# Tuning a nanobody against a Nif11 domain

How can one binder cover greasy side chains while also accommodating the charges right beside them? That was the problem posed by this site on a Nif11 domain-containing protein from Eubacterium, where hydrophobic residues lay among acids and lysines on a mostly helical surface. All structures and binding effects here were computed, and none was measured.

The target sequence was: MSIQEKFSDAMERIKSDPDLANEFKEDPVKTAESVLGVDLPDEQIAGFINHIKDNVDLSEIKSPSDLINSIKHLF

The starting nanobody was: QVQLQESGGGLVQAGGSLRLSCKASGIISSLFIMTWYRQAPGKERELVALIFSDGSTRTVDSVKGRFTISRDNVQNTVYLEMNNLKPEDTAVYYCNADSLRTGEEYWGQGTQVTVSS

Predicted structure:
């Protein structure tokens, strides 16, 4: 399974599980670690968050808070 | 903690090019996003481009194909290469660093870009 397929599977798990979706809103990094595996390098966590954020509409982002909140609320 | 310093702004004619630099003093050891924002007179600030710590990038549609964000981890510097500049690109450009792990947020002072027709 490719890293991109792992990311897509993890995204679907979070989307389909209300508890994981709520955890993602509170702490995206912690949730990514719980779904993808503990002790991942920050680079791989960033890759996952980047995979998810492709669905964020950047044209409406006016601040870092807007960006982070948009990511947290994708599910 | 971390200080961000922008440079490279200036006055340029339409169709011209500029490269902005954002040098960071100090390193956040957590996940972070480096972002360029801009704010034109009388307008709200808007995101232009971002780069994650894994090197992946995004740019807004209005500058896609014209602006490129990149990073030099040895120099601890993020760049915004701006080509085919248009008068509507005139703004103060701000560099930002924001940590996904800690919520720490840092801003530069801004650099003015003025594109004359």
């Amino acid at each position: 399974m490719s890293i991109q397929e792992k990311f897509s599977d993890a995204m679907e798990r979070i989307k389909s599980d209300p508890d994981l979706a709520n955890e993602f809103k509170e702490d995206p990094v912690k949730t990514a670690e719980s779904v993808l595996g503990v002790d991942l390098p920050d680079e791989q966590i960033a890759g996952f968050i980047n995979h998810i954020k492709d669905n964020v509409d950047l044209s409406e982002i006016k601040s870092p808070s807007d960006l982070i909140n948009s990511i947290k609320h994708l599910f | 903690q971390v200080q961000l310093q922008e440079s490279g702004g200036g006055l340029v004619q339409a169709g011209g090019s500029l490269r902005l630099s954002c040098k960071a003093s100090g390193i956040i050891s957590s996940l972070f996003i480096m972002t360029w924002y801009r704010q034109a007179p009388g307008k709200e600030r808007e995101l232009v481009a971002l780069i994650f710590s894994d090197g992946s990038t995004r740019t807004v549609d209005s500058v896609k194909g014209r602006f490129t964000i990149s990073r030099d981890n040895v120099q601890n510097t993020v760049y915004l290469e701006m080509n085919n500049l248009k008068p509507e690109d005139t703004a103060v450009y701000y560099c930002n660093a924001d940590s996904l792990r800690t919520g720490e947020e840092y801003w530069g002072q801004g650099t003015q870009v003025t594109v004359s027709s």

Numbering runs sequentially along each chain, without an antibody scheme. At the outset, the binder's CDR1 and CDR3 loops met the region around target Asp42, CDR2 lay along the helix bearing Asn50 and Lys53, and the framework held the target's loop from Ile61 to Ser63. Each mutant changed the binder and was compared with the best so far, called the working design.

## Leu31→Gly + Leu100→Ile

This mutant was predicted to weaken binding. In CDR1, Leu31 had nestled against target Val29, Asp42, Ile45 and Ala46, while Leu100 in CDR3 touched Ile49. Glycine leaves no side chain to cover that patch, a plausible cost, but the mutant could not be placed reliably. The starting nanobody remained the working design.

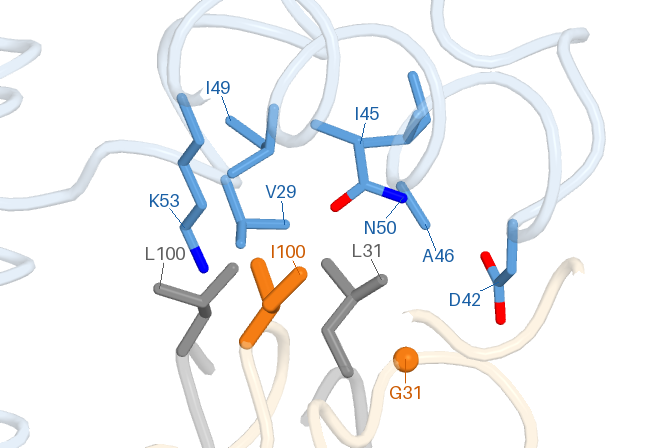
Leu31→Gly + Leu100→Ile near target Val29, Asp42, Ile45, Ala46 and Ile49, with old side chains gray, new ones orange and target residues blue. Each close-up shows one of several predicted models, with close polar atoms joined by dashes; the description keeps to bonds found in a majority of the models.

## Asp54→Ile + Asp98→Met

Predicted affinity increased with these mutations. In CDR2, Asp54 had only grazed target Glu43 and Gly47, whereas isoleucine rested against Glu43. In CDR3, Met98 kept the aspartate's contact with target Pro64 and also reached Ile68. A flexible, nonpolar chain should suit those neighbors better than a charge, although either mutation could have supplied the gain. Both entered the working design.

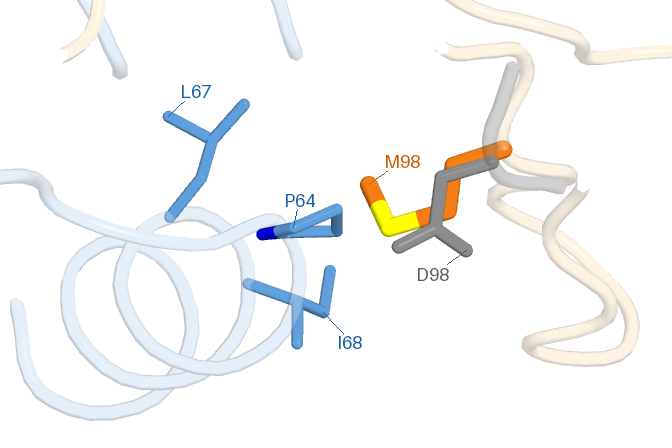
Asp98→Met beside target Pro64, Leu67 and Ile68.

## Arg58→Asp + Glu105→Tyr

The pair was computed to be unfavorable. Arg58 in CDR2 had formed a salt bridge with target Asp54, hydrogen-bonded to the backbone of Lys53 and leaned on Leu58. Glu105 in CDR3 had touched target Pro64. With no dependable model of the new complex, the charge reversal and the bulky ring could not be judged separately, and neither was kept.

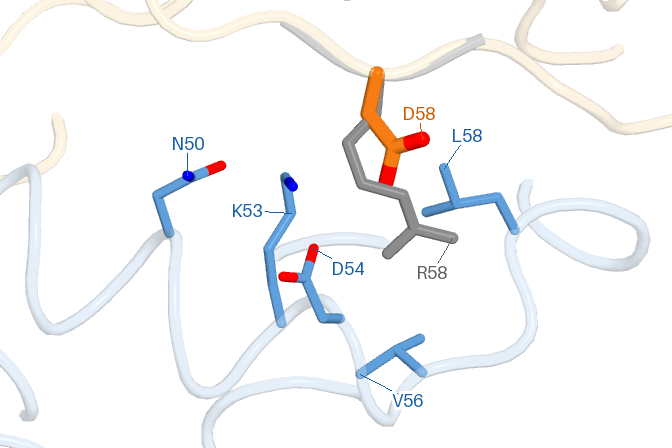
Arg58→Asp, laid onto the earlier design's pose, near target Lys53, Asp54 and Leu58.

## Ile54→Ala + Arg58→Met

These CDR2 mutations were predicted to weaken binding severely. Alanine shortened the side chain touching target Glu43, and methionine could offer neither arginine's salt bridge to target Asp54 nor its hydrogen bond. The binding geometry was uncertain, so those losses were only possible explanations. The working design stood.

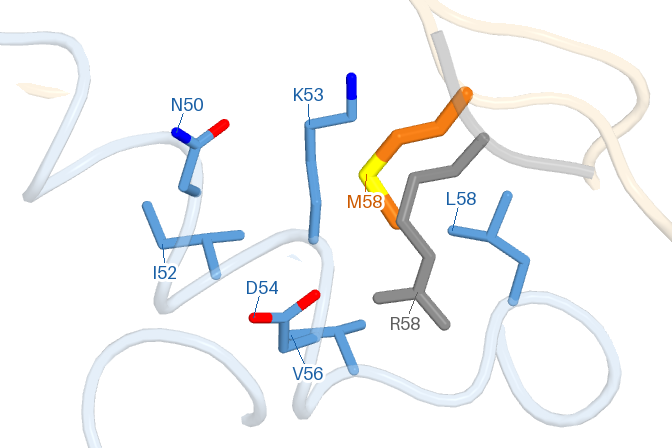
Arg58→Met near target Lys53, Asp54 and Leu58.

## Ile54→Asp + Arg58→Asp

Here predicted affinity increased greatly. The restored binder Asp54 lay against target Glu43 and Ala46. Binder Asp58 gave up arginine's salt bridge with target Asp54 and formed one with Lys53, while still touching Leu58. With opposite charges adjacent on the target, either sign could find a partner, and pairing with the lysine apparently outweighed having an acid nearby.

The same Arg58→Asp had fared poorly alongside Ile54 and Tyr105, so its company mattered. Both mutations were adopted, leaving Asp58 and Met98 as the working design's only differences from the start.

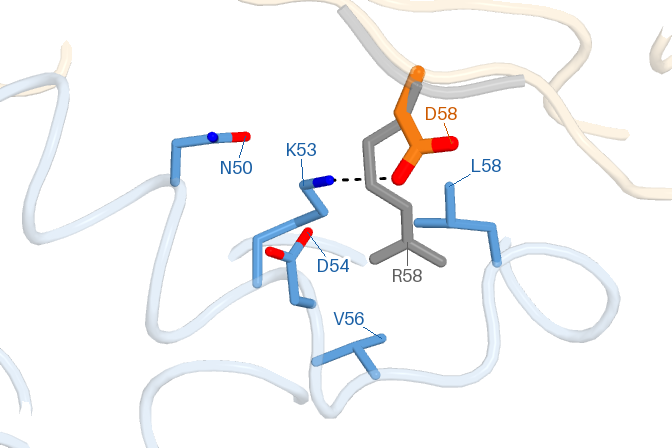
Arg58→Asp beside target Lys53, Asp54 and Leu58.

## Asn96→Met + Arg101→Ser

This CDR3 mutant was predicted to be strongly deleterious. Asn96 had sat against target Pro64, and Arg101 had touched Val29 while forming salt bridges with Glu33 and Asp42. Serine has neither the reach nor the charge for that role, which may explain the drop, though no trustworthy structure emerged. The mutant was set aside.

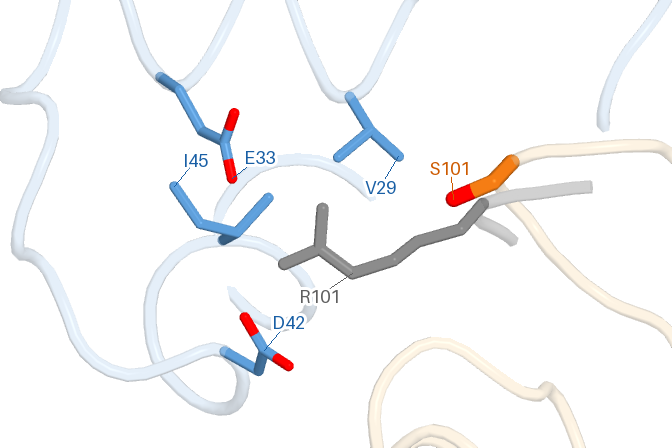
Arg101→Ser near target Val29, Glu33 and Asp42.

## Ile33→Phe + Asn96→Asp

Predicted affinity decreased sharply. In CDR1, Ile33 had scarcely reached target Leu67, whereas phenylalanine contacted Pro64, Leu67 and Ile68. Asp96 stayed against Pro64. Elsewhere, binder Glu105 gained a hydrogen bond to target Ser65, and binder Phe52 lost touch with Lys53.

The added contacts did not explain the outcome. Perhaps the ring crowded the interface, or the new charge was poorly solvated beside proline. Neither mutation was retained.

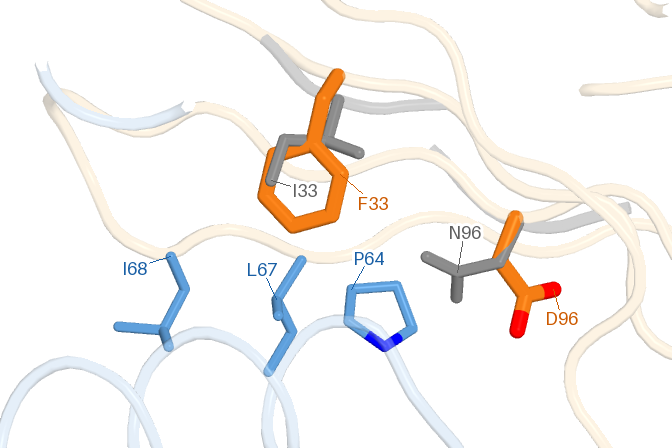
Ile33→Phe + Asn96→Asp beside target Pro64, Leu67 and Ile68.

## Ser30→Ile + Leu31→Gln

These CDR1 mutations were computed to be highly unfavorable, and were dropped. Ser30 had hydrogen-bonded to target Asp42, which an isoleucine side chain cannot do. Glutamine brought a polar amide where Leu31 had covered target Val29, Ile45 and Ala46. Both looked like chemical mismatches, but the mutant's placement was too uncertain to confirm either.

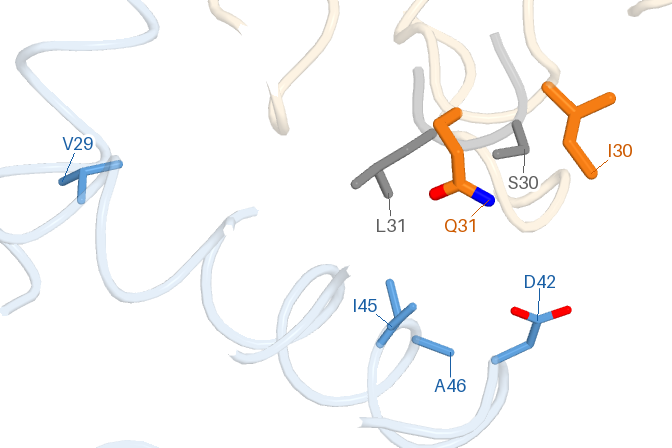
Ser30→Ile + Leu31→Gln near target Val29, Asp42, Ile45 and Ala46.

## Ser30→Ile + Met98→Asp

This combination was predicted to weaken binding substantially. It removed the hydroxyl facing target Asp42 and returned a charge to the position where methionine touched Pro64. That fitted a preference for Met98, but Ser30→Ile clouded the comparison, and the complex was poorly defined. Serine and methionine stayed.

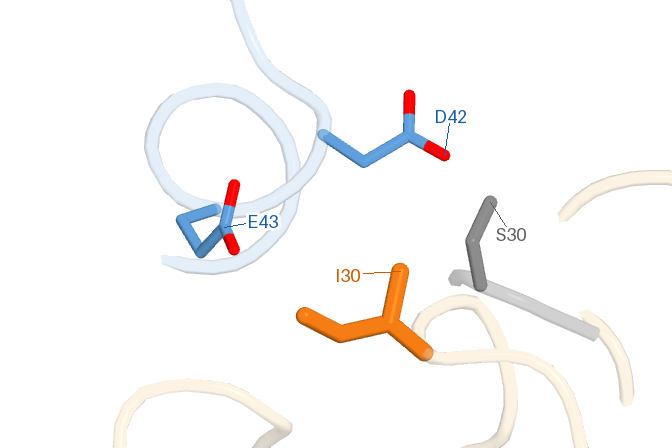
Ser30→Ile, laid onto the earlier design's pose, near target Asp42 and Glu43.

## Asp54→Tyr + Arg101→Tyr

With these tyrosines, predicted affinity decreased steeply. One replaced the small binder residue against target Glu43 and Ala46, and the other replaced the arginine spanning Glu33 and Asp42. A neutral phenol cannot make salt bridges, so lost charge pairing was again a candidate cause. No convincing arrangement was found, and the working design was unchanged.

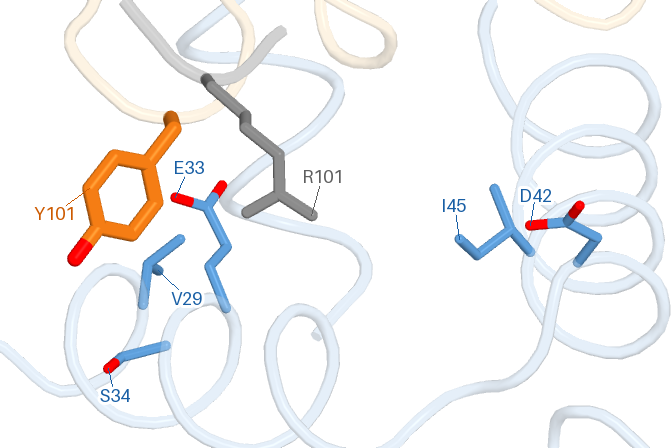
Arg101→Tyr near target Val29, Glu33 and Asp42.

## Ser30→Arg + Phe52→Leu

The mutant was predicted to be markedly deleterious. Arg30 exchanged serine's hydrogen bond for a salt bridge with target Asp42. In CDR2, however, Phe52 had lain across target Ile49, Asn50 and Lys53, and leucine merely brushed Lys53. The binder also shifted on the target. Lost packing or a disruptive arginine may have outweighed the new ion pair, and the mutant was discarded.

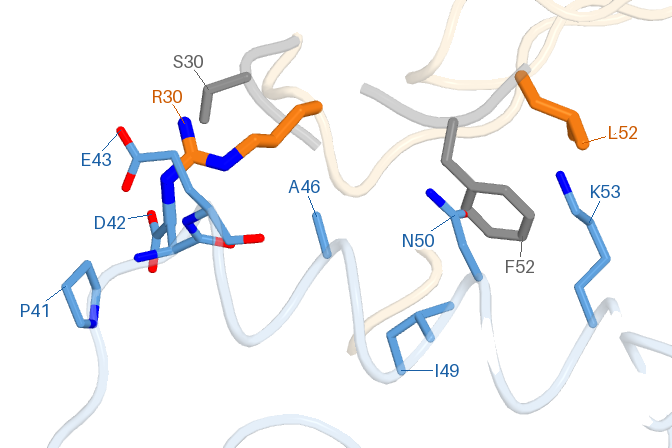
Ser30→Arg + Phe52→Leu near target Asp42, Ile49, Asn50 and Lys53.

## Phe52→Leu + Arg101→Val

Together these were computed to be very unfavorable. The binder gave up both the ring over target Ile49, Asn50 and Lys53 and the positive charge between Glu33 and Asp42. Smaller aliphatic side chains presumably replaced neither function, although their contacts could not be established. Neither was carried forward.

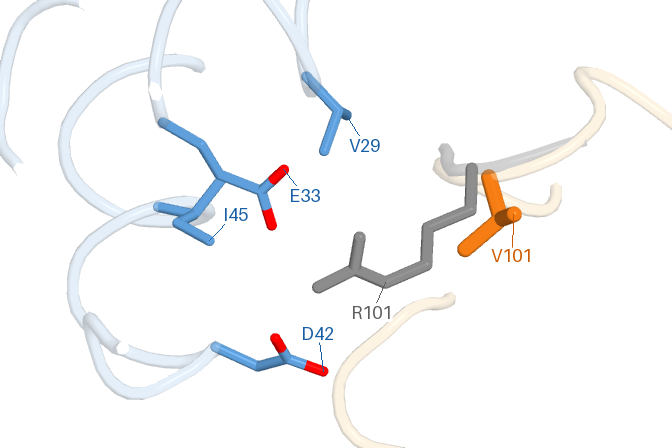
Arg101→Val, laid onto the earlier design's pose, near target Val29, Glu33 and Asp42.

## Phe52→Arg + Asp58→Ala

A large decrease in predicted affinity followed these CDR2 mutations. Phe52 had packed against target Lys53, and Asp58 had paired with its charge. The mutant removed that acid and put a positive residue in place of the ring, possibly turning attraction into repulsion. Without a reliable structure this remained an inference, and the working design held.

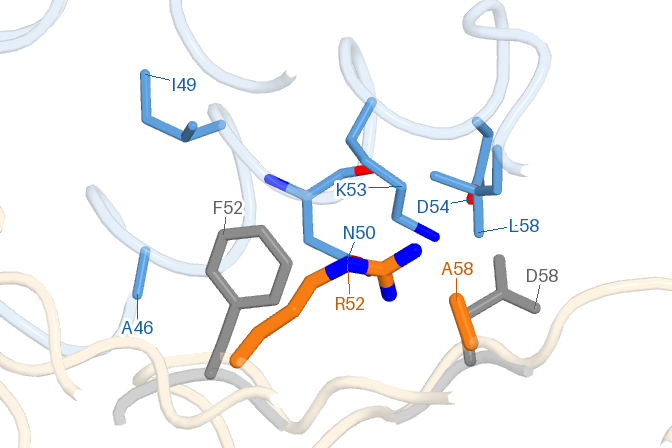
Phe52→Arg + Asp58→Ala, laid onto the earlier design's pose, near target Ile49, Asn50, Lys53 and Leu58.

## Leu100→Phe + Arg101→Val

This CDR3 pair was predicted to weaken binding greatly, and was not kept. Leu100 had by now only skimmed target Val29, Ile49 and Ile68. Any extra coverage from a ring could not be assessed, because the mutant had no well-defined position. As in every Arg101 substitution so far, the charge facing target Glu33 and Asp42 was gone.

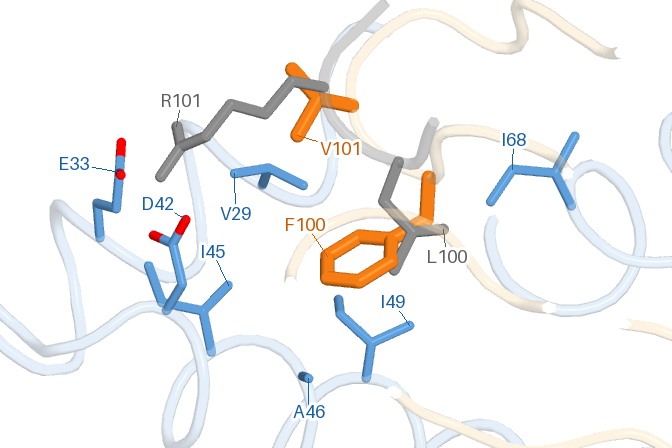
Leu100→Phe + Arg101→Val, laid onto the earlier design's pose, near target Val29, Glu33, Asp42, Ile49 and Ile68.

## Ser30→Asn + Asp58→Gly

These mutations were predicted to be deleterious. Asn30 still touched target Asp42 but lacked serine's hydrogen bond. Gly58 lost the salt bridge and hardly reached target Lys53 or Leu58, and binder Leu50 also lost contact with Leu58. The missing polar interactions and looser packing probably accounted for the decline. The working design remained.

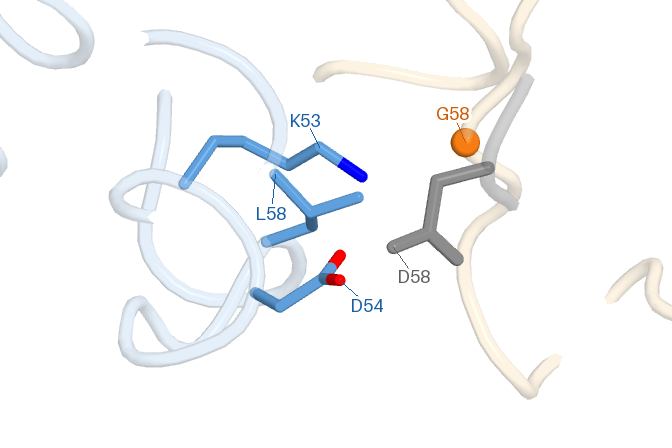
Asp58→Gly near target Lys53, Asp54 and Leu58.

## Phe52→Thr + Asn96→His

Predicted affinity decreased heavily for this mutant. Threonine kept only target Asn50 from the surface that phenylalanine had covered, releasing Ile49 and Lys53. His96 still touched target Pro64, but binder Glu105 no longer did. Binder Ser56 gained contact with Asn50, apparently too little compensation. Both mutations were left behind.

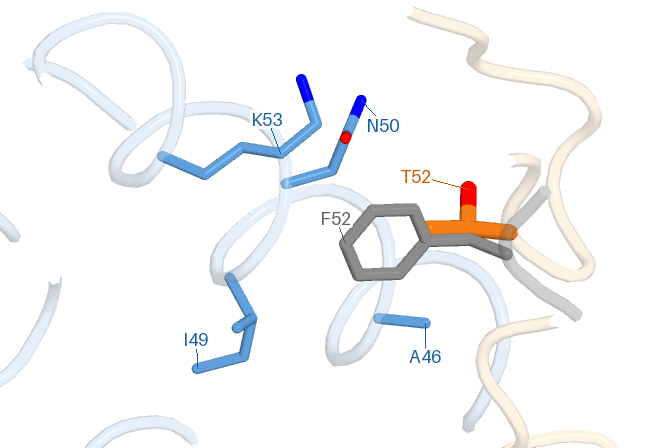
Phe52→Thr near target Ile49, Asn50 and Lys53.

## Ser30→Gly + Ser56→Phe

The two were computed to be strongly unfavorable. Glycine removed the hydroxyl bonded to target Asp42. In CDR2, Ser56 had been just within reach of target Asn50, where a large ring may not have fitted. The modelled complex was too uncertain to separate these effects, and the working design was retained.

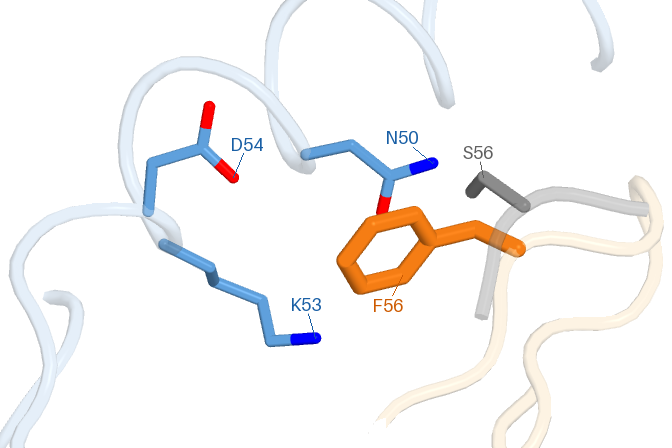
Ser56→Phe near target Asn50, Lys53 and Asp54.

## The resulting design

The best design overall carried Arg58→Asp + Asp98→Met. It was predicted to bind far more strongly than the start, with moderate confidence in the modelled interface.

Its sequence was: QVQLQESGGGLVQAGGSLRLSCKASGIISSLFIMTWYRQAPGKERELVALIFSDGSTDTVDSVKGRFTISRDNVQNTVYLEMNNLKPEDTAVYYCNAMSLRTGEEYWGQGTQVTVSS

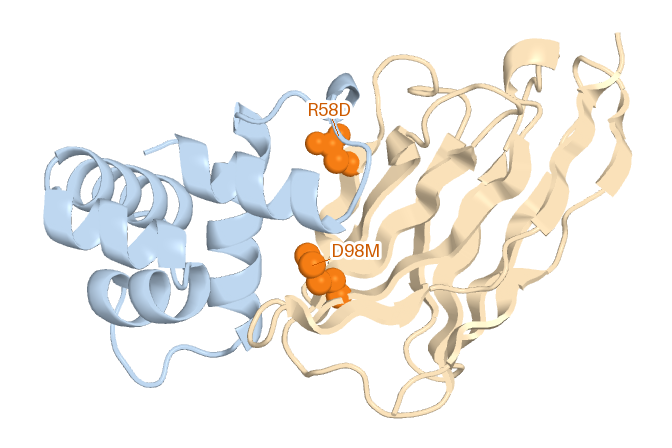
The final complex, with the target pale blue, the binder pale orange and the side chains changed by Arg58→Asp + Asp98→Met as orange spheres.

## What the target asked of a binder

Because mutations came in pairs, each positional preference was an inference. At the target's acidic end, the predictions favored a long cation at binder position 101 for Glu33 and Asp42, a small hydrogen-bond donor at 30 for Asp42, and leucine at 31 over Val29, Ile45 and Ala46. Along the helix, they favored an aromatic ring at 52 across target Ile49, Asn50 and Lys53, and an acid at 58 paired with Lys53, accompanied by binder Asp54.

Around target Pro64, they favored nonpolar methionine at binder position 98, with Asn96 and Glu105 retained. The framework was never varied but supplied much of the modelled interface: binder Tyr37, Arg45 and Leu47 hydrogen-bonded to the target loop's backbone, Glu44 paired with Lys62, and Trp107 rested on Pro64.

The predictions argued against neutralizing binder Arg101, replacing Ser30, Leu31 or Phe52, or stripping the charge from position 58. Mutants that added rings at 33, 54, 56, 100 or 105 also fared worse. What the predictions favored was a side chain matched in size and charge to its target neighbors, since added contacts alone did not ensure a better design.